# A helical minibinder against a Haloferacales bZIP transcription factor

The surface we want to cover is a long, mostly helical strip on a bZIP transcription factor from Haloferacales. At one end, threonines and valines lie beside glutamates. The middle mixes leucine and methionine with polar and charged side chains, and the far end is largely hydrophobic. Our binder, 88 residues long, lays two helices along this strip.

Here is the target: MGFGDTAKKIQTLADKAERTYQKINELREEVETTQSTVVETSERVQLLENEMAEQRAVLDAVARGVGVDLESVSTEAHITDAEAAATDGDGADATAESGGESGEQ

And here is the starting binder: SPTQALLDYLLNKTKNQKRMRIGFKKKKNKHIKGLEKKAGGAAKKLTKKPKKLVDRINAAIAKTDKLLAIIGGLQPVVAAQDAAAANS

This is the structural model for those sequences.
Amino acid sequence: MGFGDTAKKIQTLADKAERTYQKINELREEVETTQSTVVETSERVQLLENEMAEQRAVLDAVARGVGVDLESVSTEAHITDAEAAATDGDGADATAESGGESGEQ
Amino acid sequence: SPTQALLDYLLNKTKNQKRMRIGFKKKKNKHIKGLEKKAGGAAKKLTKKPKKLVDRINAAIAKTDKLLAIIGGLQPVVAAQDAAAANS
Repeated sequence: MGFGDTAKKIQTLADKAERTYQKINELREEVETTQSTVVETSERVQLLENEMAEQRAVLDAVARGVGVDLESVSTEAHITDAEAAATDGDGADATAESGGESGEQ
Repeated sequence: SPTQALLDYLLNKTKNQKRMRIGFKKKKNKHIKGLEKKAGGAAKKLTKKPKKLVDRINAAIAKTDKLLAIIGGLQPVVAAQDAAAANS
């Protein structure tokens, strides 16, 4: 058996093992980064969804105050539980923001 | 008018929220692409959760576009009412 030939085969296997180990480590790091940012991004999306629900309630109240049917403006508009709350909050908020302005209720 | 100011505020806020969600989507798609490149046969399993998050972000963007449409429909009506009030 040629020692030089066997030594080259052993070195080739060792190099392949090292490259495989590096690829596994790189993948593990990418998975960990992706999973941590999924959690972080999911939390930020939830906060934005909460803010949108509040903004929709304000818009429902404005629409009611000016006599606009939101379904005619949007093909998927749903005026759900916010419709009852919108008559109280949004007119008052607009009036409160502008204590010296026309105060249209 | 106070109502016009409120609508302008909400328009700008909603546009910013849309921009943020597009940024989240772009960042997650980049992470998904990186996992697909590195994971080989495991890519489908490893990208399932971030792909589901992208679907949620897309739904949120659609809701943001709906709010922008509502604001766009209300602005001319409020402007007409303000103009009528100025003439009386």

Nothing here has been assayed: the structures and all effects on binding are a model's predictions. We compare each variant with the parent sequence, meaning the best design up to that point.

## Asp55→Arg

We begin with Asp55→Arg in the binder's second helix, and the variant scores level with the parent sequence. The charge reverses, but neither side chain makes a lasting contact with the target, which probably explains the indifference. We keep the aspartate.

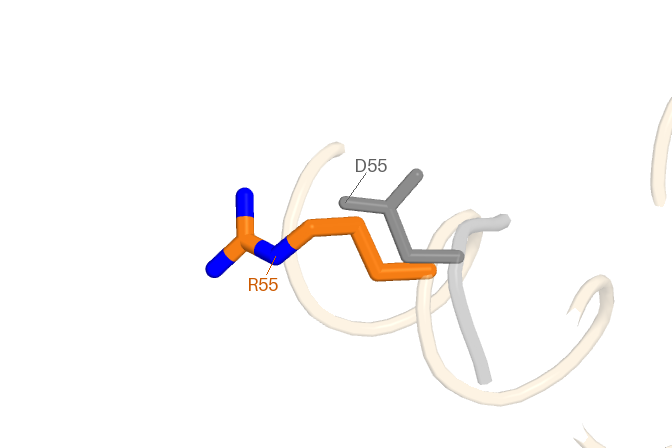
Asp55→Arg, with the old side chain gray and the new one orange; target residues, blue in close-ups, are too distant to appear here. In every panel, a dashed line is a polar contact in that particular model; the discussion ignores those that don't recur across predictions.

## Lys28→Ile

With Lys28→Ile, in the first helix, the variant is expected to be a stronger binder. The lysine lies against the target's Thr37 and hydrogen-bonds to it. Isoleucine gives up that bond but touches Thr37, Val38 and Thr41. All of these offer methyl groups, so a branched hydrocarbon plausibly suits them better than a flexible, charged chain.

Nearby, the binder's Lys27 reaches target Thr37, and its His31 gains contact with target Thr33 and a hydrogen bond to Thr34, although binder Arg21 and Arg56 lose hydrogen bonds farther along. Ile28 joins the parent sequence.

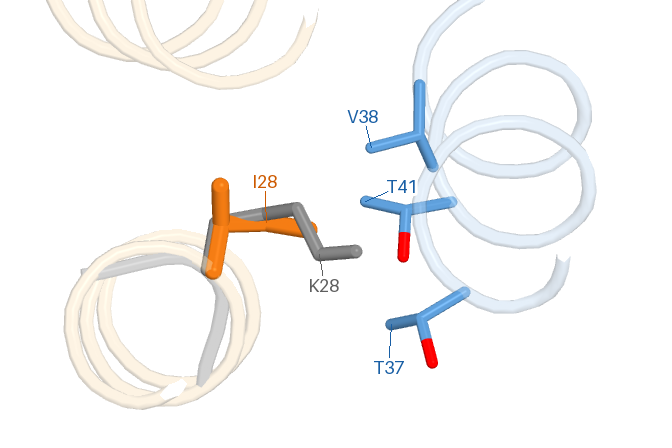
Lys28→Ile beside target Thr37, Val38 and Thr41, with the old binder laid onto the new pose.

## Asp55→Arg, with Ile28 present

On this new background, Asp55→Arg again scores about the same as the parent sequence. Binder position 55 still has no steady partner on the target, and we leave it as it is.

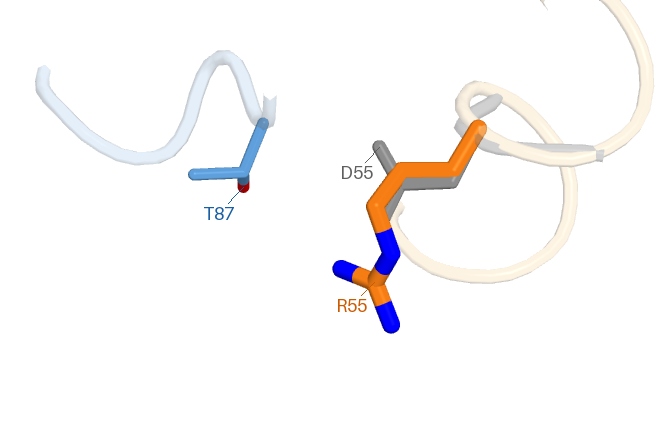
Asp55→Arg with target Thr87, the old binder superimposed on the new pose.

## Lys18→Ser, Gly34→Tyr and Gly73→Met

Together, Lys18→Ser, Gly34→Tyr and Gly73→Met leave expected binding essentially unchanged. Binder position 18 stays out of the interface. Where the glycines only graze the target, Tyr34 now rests on its Glu30, and Met73 on its Val68 and Val73. However, binder Lys38 loses its salt bridge to Glu30, and binder His31 its hydrogen bond to target Thr37. Gains and losses may cancel, and nothing is carried forward.

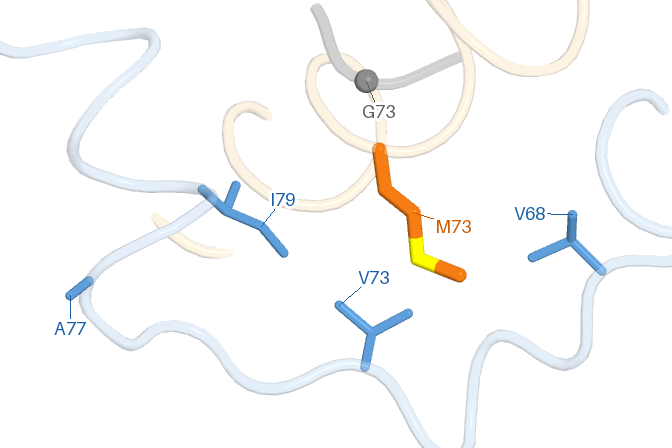
Gly73→Met among target Val68, Val73, Ala77 and Ile79.

## Lys13→Glu, Lys38→Tyr and Ile57→Lys

Now take Lys13→Glu, Lys38→Tyr and Ile57→Lys: this variant scores far below the parent sequence. Glu13 largely withdraws from the target's Gln55. Tyr38 exchanges the salt bridge with target Glu30 for packing against Glu26 and Leu27. Lys57 still meets target Val45, but brings a charge to a hydrophobic contact. The binder's Met20, Phe24 and Ile28 also lose packing. Any of the mutations could contribute, and we drop them all.

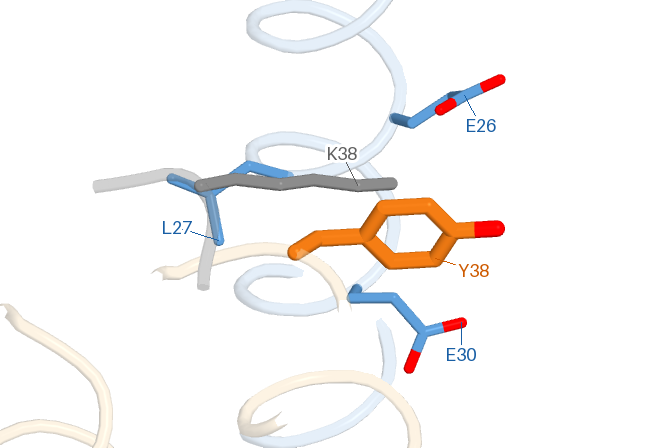
Lys38→Tyr beside target Glu26, Leu27 and Glu30.

## Leu6→Gln, Leu10→Glu and Gln17→Gly

The variant carrying Leu6→Gln, Leu10→Glu and Gln17→Gly is expected to be a much weaker binder. In the parent sequence, the leucines cover the target's Val58 and Leu59, while Gln17 touches target Leu48 and hydrogen-bonds to Glu51 and Gln55. The variant cannot be placed reliably, so we have no new contacts to inspect. Polar replacements presumably suit the hydrophobic patch poorly, and glycine both removes the bonding side chain and tends to loosen a helix. We set this one aside.

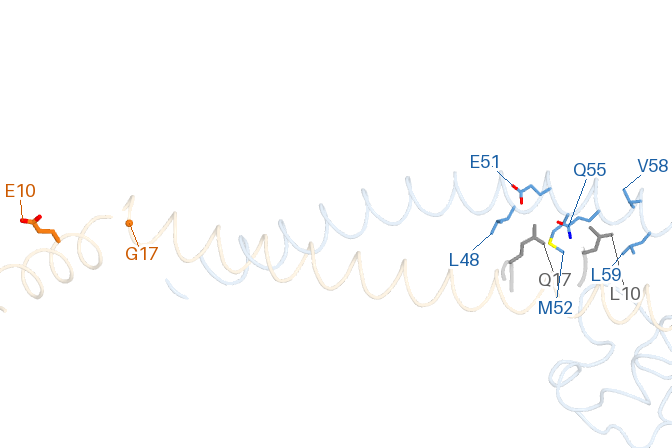
Gln17→Gly and Leu10→Glu, laid onto the earlier pose, near target Leu48, Glu51, Gln55, Val58 and Leu59.

## Lys63→Thr

On its own, Lys63→Thr scores on a par with the parent sequence. Threonine settles against the target's Met52, which the lysine only brushes, and binder Arg21 regains a hydrogen bond to the backbone of target Leu48. So added contacts need not move the prediction, and the parent sequence stands.

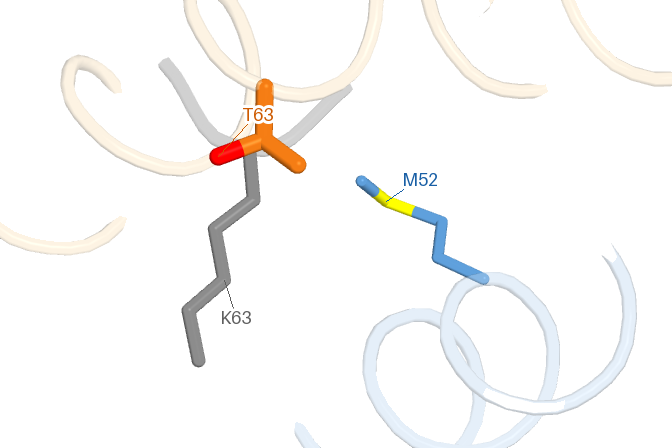
Lys63→Thr next to target Met52.

## Lys66→Ile

Lys66→Ile makes no appreciable difference to expected binding and is not kept. Chemically, this is the same swap as at binder position 28. Here, though, neither residue holds a contact with the target, so the isoleucine seems to have nothing to cover.

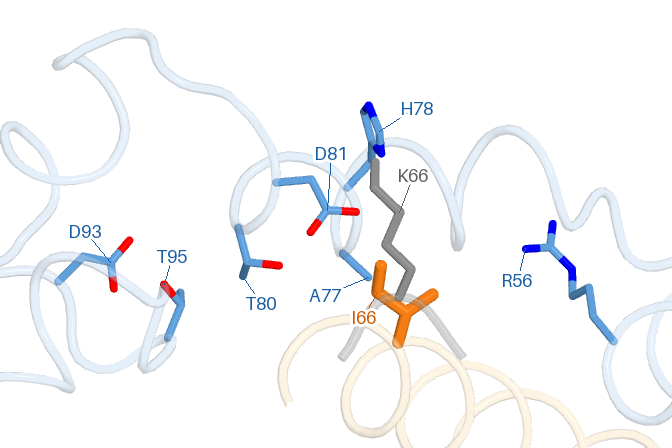
Lys66→Ile with surrounding target residues, including Arg56, Ala77, His78 and Asp81.

## Ala39→Tyr, Val77→Met and Gln81→Phe

Combine Ala39→Tyr, Val77→Met and Gln81→Phe, and the variant scores far below the parent sequence. Tyr39 keeps target Leu27 and adds Glu30. Met77 keeps target Val68 but trades Val66 for Val73. Phe81 still touches target Val66, without the glutamine's hydrogen bond to its backbone. Meanwhile, binder Lys27 and Ile28 lose target Thr37. Bulk at both ends may disturb the seating in between, though we cannot single out a mutation. None is retained.

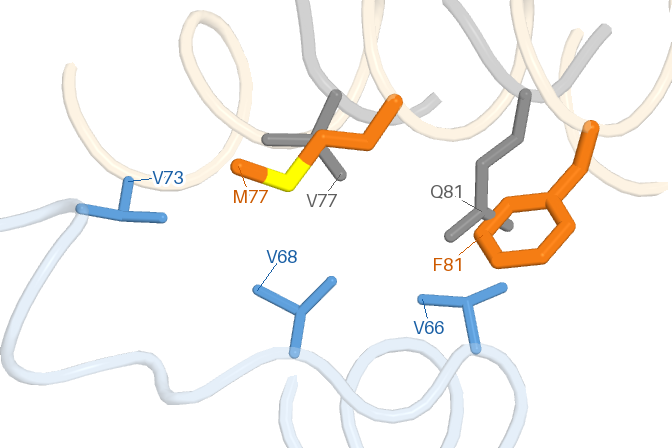
Val77→Met and Gln81→Phe with target Val66, Val68 and Val73.

## Thr14→Glu, Met20→Arg and Leu53→Ser

From Thr14→Glu, Met20→Arg and Leu53→Ser, we expect a weaker binder. Glu14 preserves the hydrogen bond to target Gln55, but Arg20 lets go of target Leu48. Ser53 reaches only target Val38, where leucine also covers Thr41 and Ser42. Elsewhere, binder Gln17 loses its bond to Gln55, while binder Lys13 gains a salt bridge to target Glu51. Lost hydrophobic packing is a reasonable explanation, and we stay with the parent sequence.

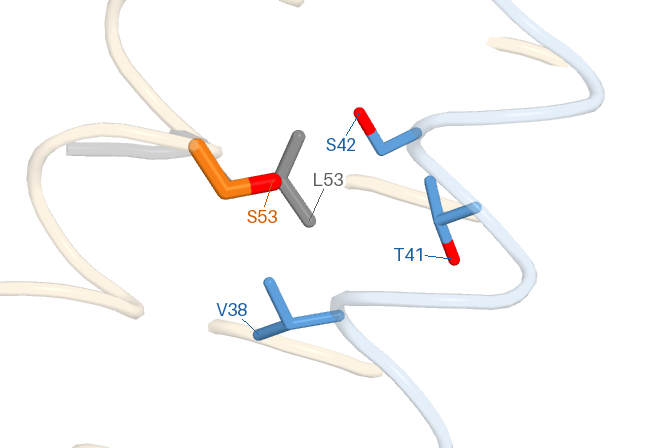
Leu53→Ser facing target Val38, Thr41 and Ser42.

## Met20→Gln, Phe24→Leu and Gly72→Lys

With Met20→Gln, Phe24→Leu and Gly72→Lys, the variant roughly ties with the parent sequence. Gln20 only skims the target's Arg44 and Leu48. Leu24 holds target Thr41 and Arg44 but loses Val45 and Leu48, and binder position 72 remains unengaged. A new contact between binder Thr3 and target Val62 may help, but the contacts do not really explain why the thinner packing is tolerated. We adopt none of these.

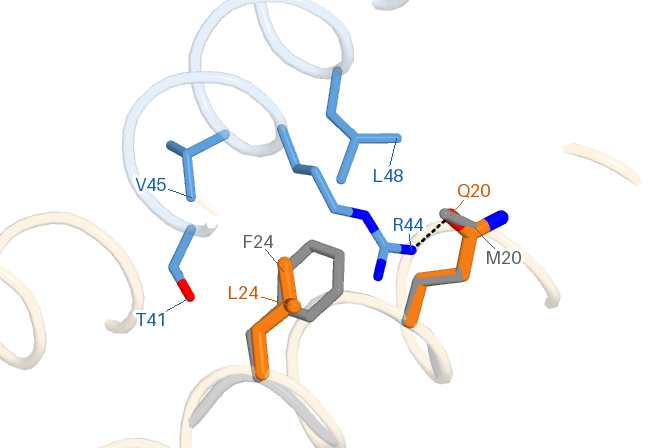
Phe24→Leu and Met20→Gln by target Thr41, Arg44, Val45 and Leu48, with the old binder laid onto the new pose.

## Phe24→Leu, His31→Arg and Ala42→Lys

Next come Phe24→Leu, His31→Arg and Ala42→Lys, which together score much like the parent sequence. The pose shifts, and Leu24 again covers less than phenylalanine. Arg31 stays against target Thr33, Thr34 and Thr37, replacing histidine's hydrogen bonds with a salt bridge to Glu30, perhaps an even trade. Lys42, in the binder's loop, finds no regular partner. The parent sequence is unchanged.

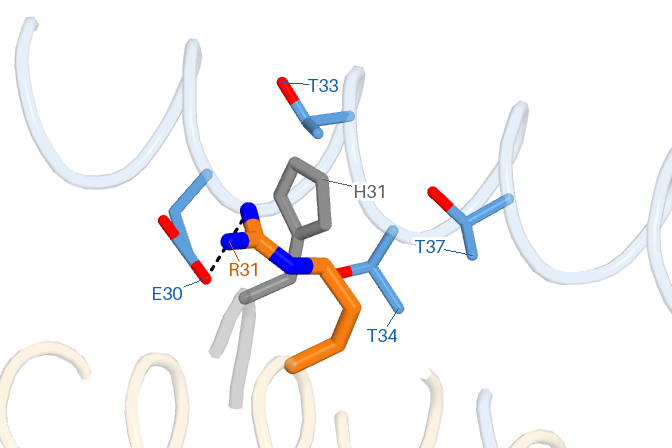
His31→Arg with target Glu30, Thr33, Thr34 and Thr37.

## Arg56→Met, Asp65→Lys and Val77→Pro

Arg56→Met, Asp65→Lys and Val77→Pro give what is expected to be a far weaker binder. No trustworthy pose emerges, so we reason from the old contacts. The binder's Arg56 lies on target Val45, hydrogen-bonds to Gln46 and pairs with Glu49, and methionine cannot reproduce those polar interactions. Binder Val77 covers target Val66 and Val68 from within a helix, which proline could distort. Binder Asp65 has no stable contact to lose. The causes remain entangled, and we discard the set.

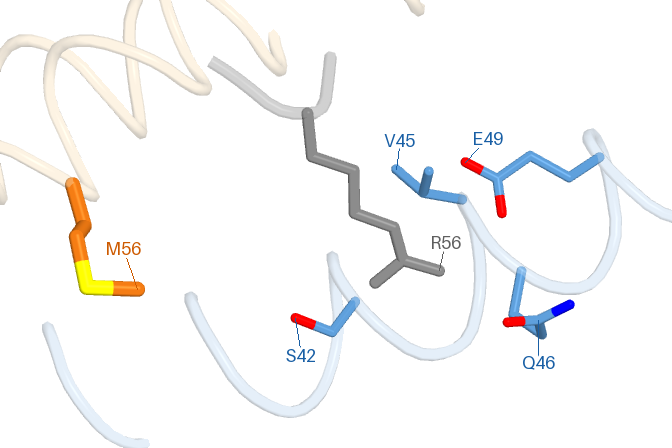
Arg56→Met, laid onto the earlier pose, near target Ser42, Val45, Gln46 and Glu49.

## His31→Arg, Asp65→Asn and Lys66→Gln

After His31→Arg, Asp65→Asn and Lys66→Gln, expected binding stays about where it was. Arg31 again exchanges hydrogen bonds to the target's threonines for a salt bridge with its Glu30, suggesting that either polar arrangement can serve. Asn65 just grazes target Asp81, and binder Gln66 stays free. We carry none forward.

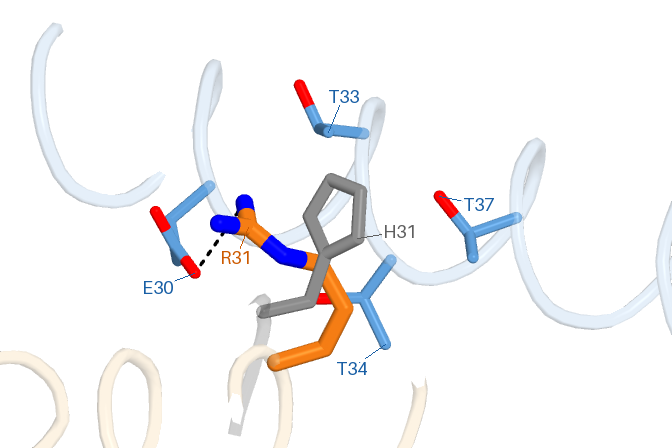
His31→Arg alongside target Glu30, Thr33, Thr34 and Thr37.

## Leu10→Thr, Lys18→Phe and Ile71→Asn

The variant with Leu10→Thr, Lys18→Phe and Ile71→Asn scores neither clearly above nor below the parent sequence. Thr10 leaves target Val58 and Leu59 for Gln55, Asn71 maintains contact with target Leu59, and Phe18 sits outside the interface. The binder's Thr3 and Leu7 now reach target Val62, possibly compensating. Leucine at position 10 therefore looks replaceable in this setting, but we keep the parent sequence.

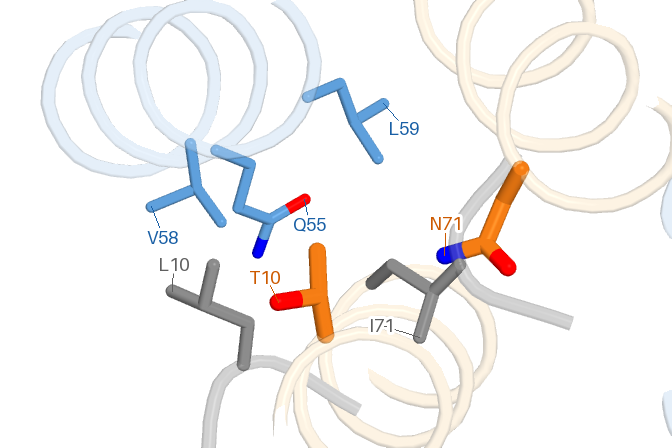
Leu10→Thr and Ile71→Asn around target Gln55, Val58 and Leu59.

## Arg21→Leu, Asp55→Arg and Lys63→Thr

Put Arg21→Leu, Asp55→Arg and Lys63→Thr together, and the variant scores above the parent sequence. Arg21 lies across the target's Leu48 and Met52. Its replacement, leucine, keeps Leu48, while the binder's Thr63 takes up Met52. Binder Arg55 remains unengaged, and binder Ala69 gains contact with target Ala77.

Removing charges from this hydrophobic patch may be what helps. Asp55→Arg and Lys63→Thr are each neutral alone, but we never see Arg21→Leu alone, so we cannot separate its effect from that of the combination. All three are kept.

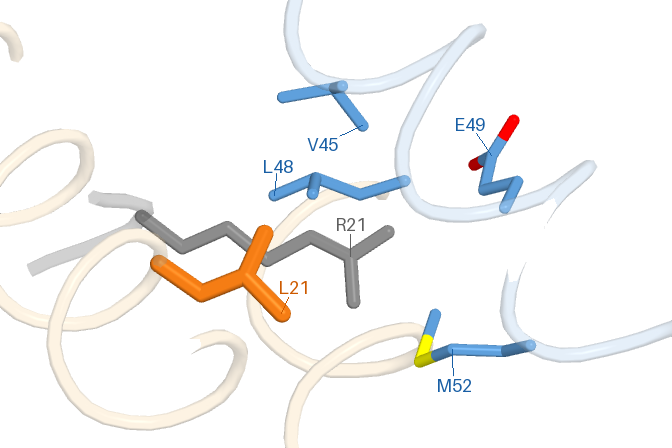
Arg21→Leu among target Val45, Leu48, Glu49 and Met52.

## The resulting design

That variant is the best overall: SPTQALLDYLLNKTKNQKRMLIGFKKKINKHIKGLEKKAGGAAKKLTKKPKKLVRRINAAIATTDKLLAIIGGLQPVVAAQDAAAANS

It carries Lys28→Ile, Arg21→Leu, Asp55→Arg and Lys63→Thr. It scores far above the starting binder, and its interface is predicted with confidence.

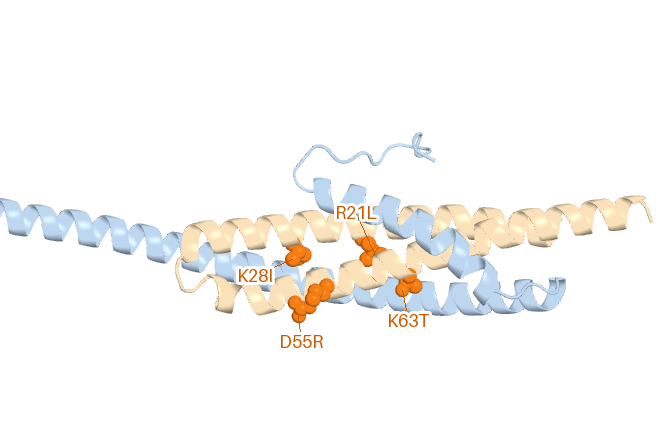
The whole final complex, with the target pale blue, the binder pale orange and the side chains that differ from the start as orange spheres.

## What does this target want?

The predictions favor uncharged side chains against the target's nonpolar patches. The clearest case is binder Ile28 on target Thr37, Val38 and Thr41. Binder Leu21 and Thr63, over target Leu48 and Met52, fit the same picture as part of a combination. In the final model, the binder's Leu6, Leu10, Phe24, Leu53, Ile57, Leu67, Ile70, Leu74 and Val77 extend that hydrophobic seam.

The favored design also matches the polar groups alongside it. Binder Lys38 pairs with target Glu30, binder Gln17 with target Glu51 and Gln55, binder Arg56 with target Gln46 and Glu49, and binder Gln81 with the backbone of target Val66. There is some latitude: binder position 31 accepts histidine or arginine, and position 24 phenylalanine or leucine.

Our warnings all come from combined mutations, so they are less certain. The predictions disfavor variants that put charges at binder positions 10, 20 or 57, shrink Leu53, strip away the polar partners, crowd both ends with bulky residues, or introduce glycine or proline at helical contact sites. They favor a binder that keeps its helices intact and its polar pairings in place while fitting the nonpolar strip closely.